Engineer: How does a binder grip a largely hydrophobic helical surface while satisfying the charges around it? The target is a helix-turn-helix DNA binding domain protein from Caudoviricetes.

Target: MSVADEAKAAAEAEYPLATEASVSVEASVARMRRVPFAHGYQAGRLRGGIARTREIIELIQEEAPGLAIYIDRVLAERHPEEIGLVNAEVRS

Starting 80-residue minibinder: MERLIRRLRELKEEYKELPPEMADNLSKIIDAIIKFLEKAMSLGSSPADREEIERERNKMLKEIGKILDSNSKLAMPGAQ

Predicted starting complex, target first:
Amino acid sequence: MSVADEAKAAAEAEYPLATEASVSVEASVARMRRVPFAHGYQAGRLRGGIARTREIIELIQEEAPGLAIYIDRVLAERHPEEIGLVNAEVRS
Amino acid sequence: MERLIRRLRELKEEYKELPPEMADNLSKIIDAIIKFLEKAMSLGSSPADREEIERERNKMLKEIGKILDSNSKLAMPGAQ
């Protein structure tokens, strides 16, 4: 049974390229995990402040998702690398 | 809404352990959000009240943007 036959069997559920994208994301996370941080990942870096702002947005998302979208947009406008978690796959 | 405000206050307390500049900016962001939520809770559903909610929301967003801009040393490490 070939890989192509498996892909055809799952075609309506997923695309083969989505599997490759998923592996790339995991490889990127593994590389980040290997970077040594003495102070903890968020507290000693620029991303610490952005990560905390993202925590605020996630909290709001649970109770008032419409509001969270507006605030996430304000953050994303200033820090495009840190696209909001709720919209991570909306952009291509 | 009241639960969101309570949770935001709890989060604000947790952030006090952060470096003072970061804690201050995050606290200001949280305060702006709480102020909007309290105002929105005090208003009804009339067309005038909905317009005021939108104005207060936009004011909150503008304030958050200013706070994020004042974080330039956090957002642009090369500037320092």

Analyst: Every structure and binding effect here is computed, not measured.

Engineer: What does p.Ser72Glu do, in the binder's third helix?

Analyst: Ser72 has no stable partner, and predicted binding is essentially unchanged. Glutamate hydrogen-bonds to target His79, perhaps gaining little over contact with water.

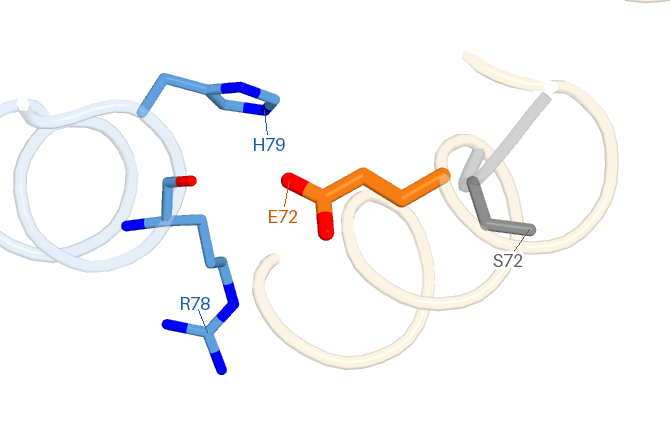
Edit p.Ser72Glu, superimposed, with the old side chain gray, the new orange, and target Arg78 and His79 blue. Each close-up shows one of several predicted models, with close polar atoms joined by dashes; a bond that most other predictions lack is treated as absent in the text.

Engineer: And p.Ser72Glu/p.Ala75Val, in the same helix?

Analyst: Neither original residue steadily touches the target. The pair is expected to be neutral. Valine reaches target Leu46, apparently to little effect, while glutamate finds no lasting partner. The starting design remains the current lead.

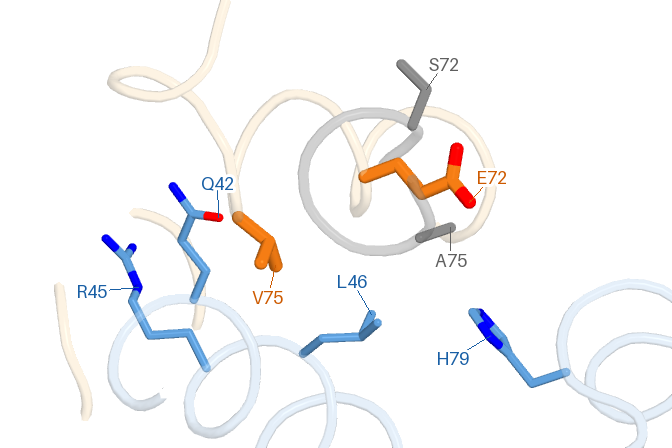
Edits p.Ser72Glu/p.Ala75Val with target Gln42, Arg45, Leu46 and His79.

Engineer: What about p.Leu4Asp/p.Met22Ala?

Analyst: Leu4, in helix one, lies against target Leu59, Ile60 and Glu63; Met22, in helix two, covers target Gly48 and Gly49. This mutant is predicted to bind far more weakly and cannot be placed reliably. Aspartate probably suits neither hydrophobic nor acidic neighbors, and alanine may leave the glycines uncovered.

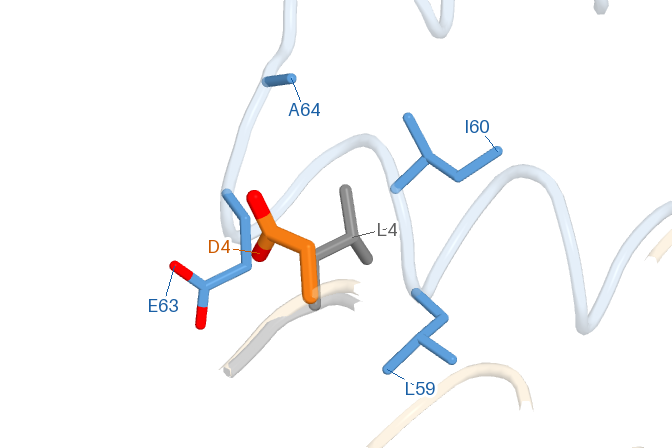
Edit p.Leu4Asp on the earlier pose, with target Leu59, Ile60 and Glu63.

Engineer: How does p.Glu21Asp fare?

Analyst: Glu21, in helix two, makes no lasting contact. Shortening it is expected to help, giving a new current lead. Aspartate touches target Val3 and forms a salt bridge with target Arg45, which binder Pro19 and Met22 now also contact. That seems to outweigh repulsion from target Glu6.

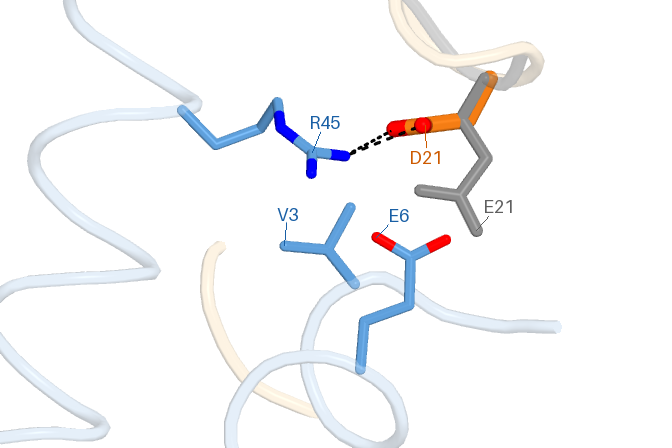
Edit p.Glu21Asp, superimposed, with target Val3, Glu6 and Arg45.

Engineer: And p.Leu8Tyr/p.Leu18Gln?

Analyst: Leu8, in helix one, meets target Leu59; Leu18, in the following loop, meets target Arg52. Much weaker binding is predicted. No dependable pose emerges, but tyrosine may crowd the interface, and polar glutamine may cover arginine's hydrocarbon stem poorly.

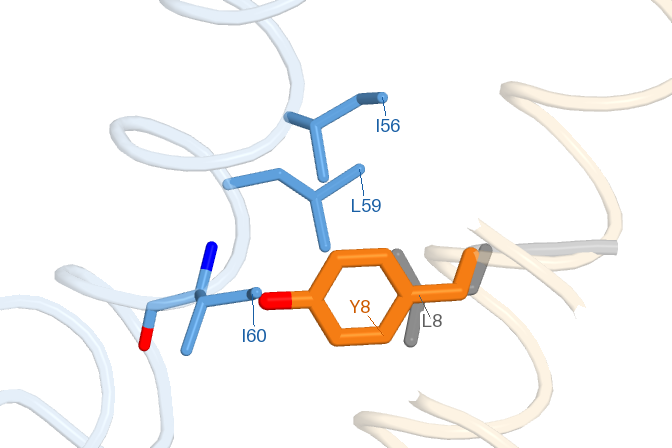
Edit p.Leu8Tyr on the earlier pose, with target Ile56, Leu59 and Ile60.

Engineer: What happens with p.Leu26Trp?

Analyst: Leu26, in helix two, rests on target Arg52. The edit is expected to hurt. Tryptophan additionally reaches target Gly49, Ile56, Leu75 and His79, but the binder shifts, separating its Ile64 from target Ile71 and its Pro19 from target Arg45. The bulk likely disrupts the existing fit.

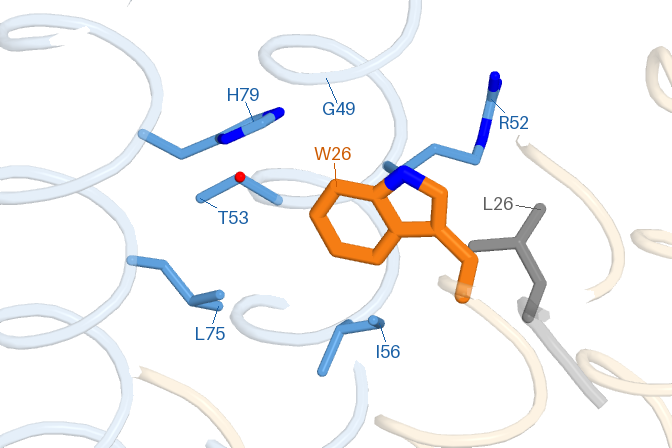
Edit p.Leu26Trp with target Gly49, Arg52, Ile56, Leu75 and His79.

Engineer: And p.Leu68Trp/p.Ala75Val?

Analyst: In helix three, Leu68 contacts target Val74, Leu75 and Arg78, while Ala75 grazes target Gln42. This mutant is predicted to bind more tightly and becomes the current lead. Tryptophan extends onto target Leu46, Gly49 and Ile50 and hydrogen-bonds to His79. Valine meets target Val3, Arg45 and Leu46, with a backbone hydrogen bond to Gln42. Greater hydrophobic burial is plausible, though neither edit is isolated.

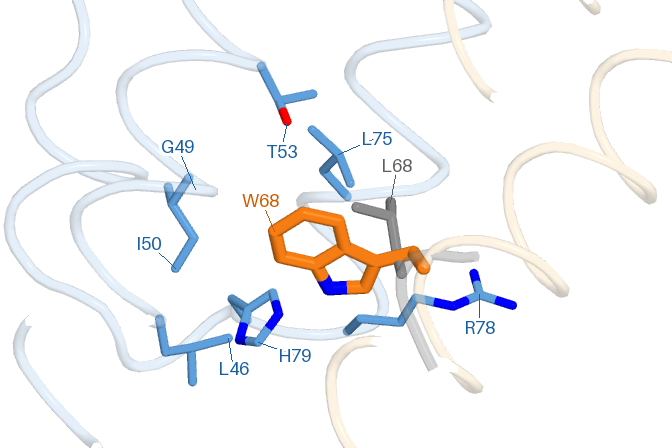
Edit p.Leu68Trp with target Leu46, Gly49, Ile50, Arg78 and His79.

Engineer: What of p.Leu8Val/p.Leu61Phe?

Analyst: Leu8 touches target Leu59; Leu61, in helix three, sits among target Tyr70, Ile71 and Val74. Together the edits are expected to hurt badly. Valine scarcely reaches its partner, phenylalanine keeps the same neighbors, and binder Trp68 loses target His79. Side-chain size and shape seem to matter beyond hydrophobicity.

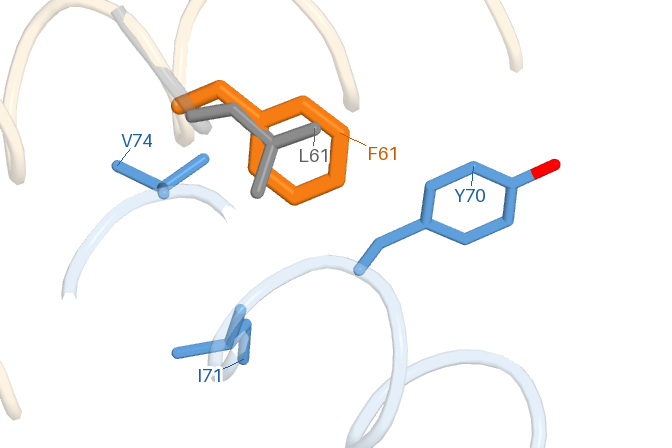
Edit p.Leu61Phe with target Tyr70, Ile71 and Val74.

Engineer: And p.Pro19Arg/p.Arg57Lys?

Analyst: Loop residue Pro19 leans on target Arg45; Arg57, in helix three, hydrogen-bonds to target Tyr70. The prediction is far weaker binding. The new arginine pairs with target Glu6 but approaches positive Arg45, while lysine only brushes Tyr70. Repulsion and the lost bond could both contribute.

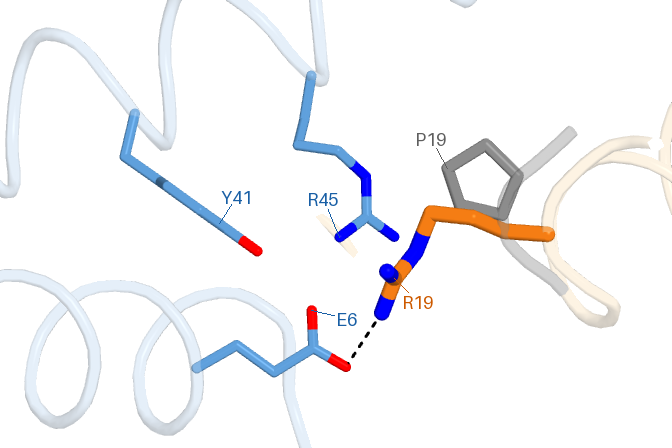
Edit p.Pro19Arg with target Glu6, Tyr41 and Arg45.

Engineer: How about p.Asp21Thr/p.Ile64Leu?

Analyst: Asp21 pairs with target Arg45; Ile64, in helix three, contacts target Ile71. This mutant is predicted to bind much more weakly. Threonine trades the salt bridge for a hydrogen bond, leucine retains its partner, and binder Trp68 loses target Gly49. Lost charge pairing or altered packing may be responsible.

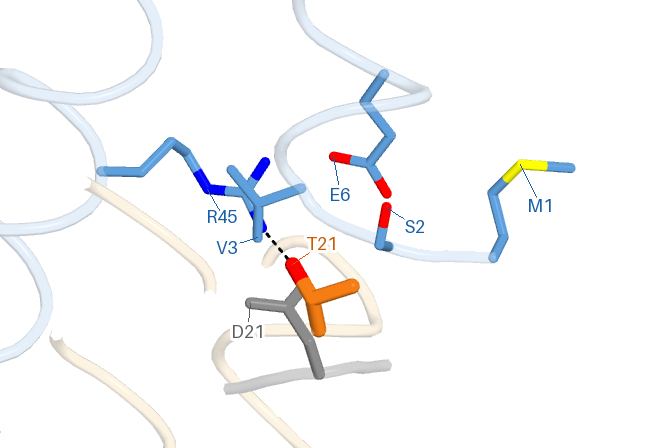
Edit p.Asp21Thr with target Ser2, Val3, Glu6 and Arg45.

Engineer: And p.Tyr15Phe/p.Val75Ala?

Analyst: Tyr15, in helix one, hydrogen-bonds to target Glu55 and the Arg52 backbone; Val75 contacts target Val3, Arg45 and Leu46. These edits are expected to hurt greatly. Phenylalanine still lies against target Arg52 and Ile56 but lacks the hydroxyl for either bond, and alanine hardly reaches Leu46. Either loss could matter.

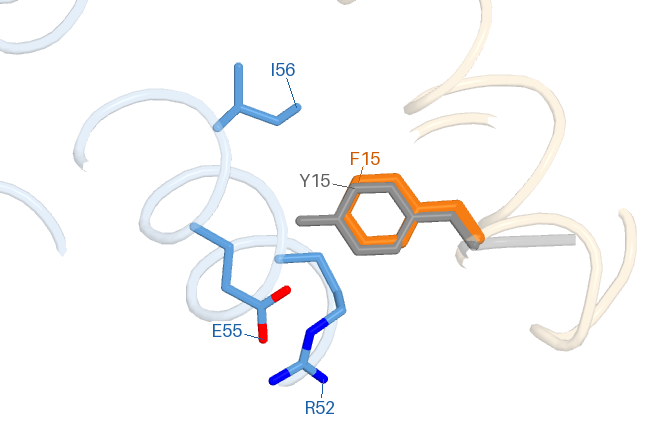
Edit p.Tyr15Phe, superimposed, with target Arg52, Glu55 and Ile56.

Engineer: What does p.Leu11Val/p.Phe36Val do?

Analyst: Leu11, in helix one, covers target Ile56 and Leu59; Phe36, in helix two, covers target Leu67. Predicted binding weakens sharply. Binder Val11 just skims Leu59, and binder Val36 has no steady contact, suggesting both are too short.

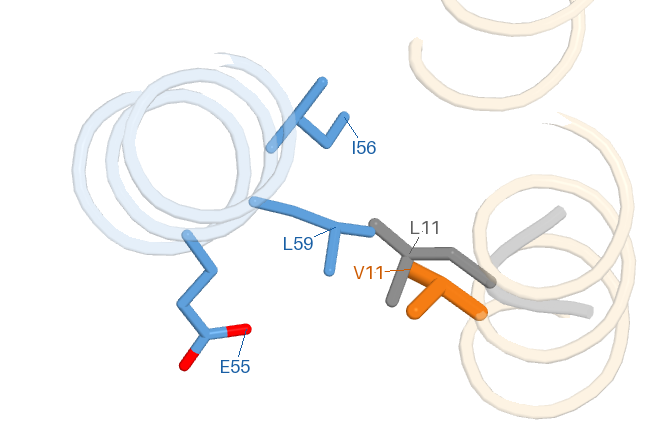
Edit p.Leu11Val with target Glu55, Ile56 and Leu59.

Engineer: And p.Asn71Tyr/p.Pro77Ala?

Analyst: Asn71, in helix three, lacks a stable partner; Pro77, in the tail, grazes target Gln42. The pair is expected to help and joins the current lead. Tyrosine settles against target Leu46, and alanine makes a backbone hydrogen bond with Gln42. Added burial and a backbone freed from proline's ring may both contribute.

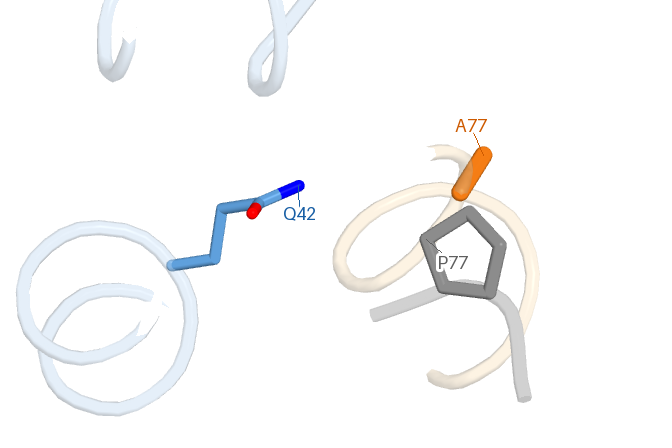
Edit p.Pro77Ala with target Gln42.

Engineer: What about p.Ala79Gln?

Analyst: Ala79, also in the tail, lightly touches target His39 and Gln42. No real change is predicted, so alanine stays. Glutamine hydrogen-bonds to both, but ordering a flexible tail may offset that.

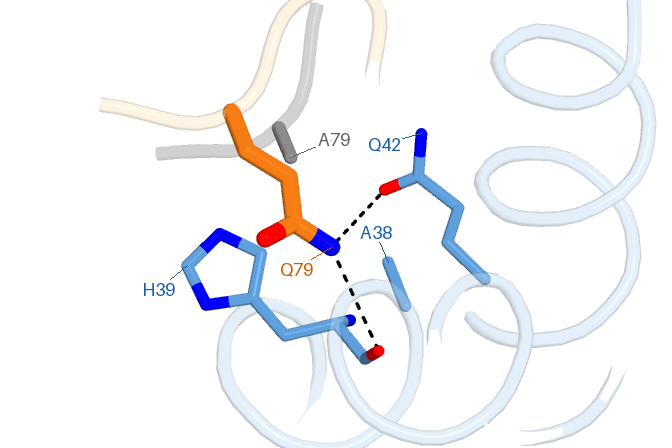
Edit p.Ala79Gln with target Ala38, His39 and Gln42.

Engineer: And p.Arg57Ile/p.Val75Asn?

Analyst: Arg57 bonds to target Tyr70, and Val75 rests against target Arg45 and Leu46. The mutant is predicted to bind far more weakly, with no trustworthy pose. Isoleucine's side chain cannot hydrogen-bond, and polar asparagine probably suits that patch poorly.

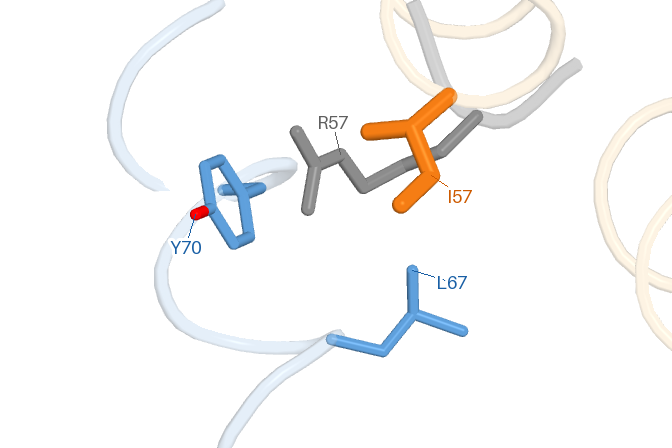
Edit p.Arg57Ile on the earlier pose, with target Leu67 and Tyr70.

Engineer: How does p.Met60Phe/p.Val75Gln fare?

Analyst: Met60, in helix three, touches target Ile71; Val75 touches target Arg45 and Leu46. The combination is expected to hurt severely. Phenylalanine adds target Leu67, and glutamine exchanges Arg45 for target Val3. Binder Arg57 loses its hydrogen bond and binder Ile64 its packing, so the larger residues may unseat the helix.

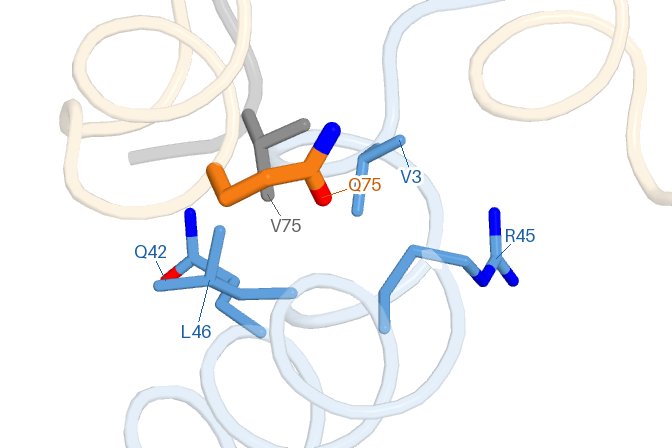
Edit p.Val75Gln with target Val3, Gln42, Arg45 and Leu46.

Engineer: Which design is best overall?

Analyst: The one carrying p.Glu21Asp/p.Leu68Trp/p.Asn71Tyr/p.Ala75Val/p.Pro77Ala, predicted to bind far more tightly than the start: MERLIRRLRELKEEYKELPPDMADNLSKIIDAIIKFLEKAMSLGSSPADREEIERERNKMLKEIGKIWDSYSKLVMAGAQ

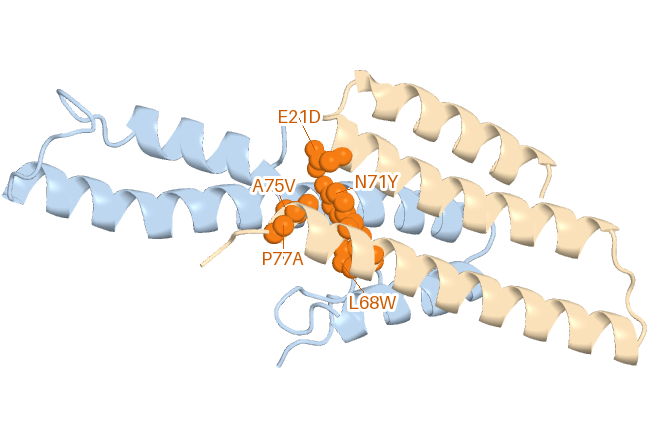
The final complex, with the target pale blue, the binder pale orange and changed side chains as orange spheres.

Engineer: What does this target want from a binder?

Analyst: The predictions favor closely fitted hydrophobic residues, binder Leu4, Leu8, Leu11, Phe36, Met60, Leu61 and Ile64, across the target's nonpolar surface from Ile56 to Val74. Binder Trp68, Tyr71 and Val75 extend that cover to target Leu46.

They also favor specific polar partners: binder Asp21 for target Arg45, the binder's Tyr15 hydroxyl for target Glu55, binder Arg57 for target Tyr70, and backbone bonding from binder Ala77 to target Gln42. Most evidence comes from paired edits, so individual roles remain inferences.

They disfavor shortening the hydrophobic residues or making them polar, adding bulk at binder position 26 and possibly 60 or 61, and placing positive charge beside target Arg45. Extra contacts seem worthwhile only when the existing fit survives.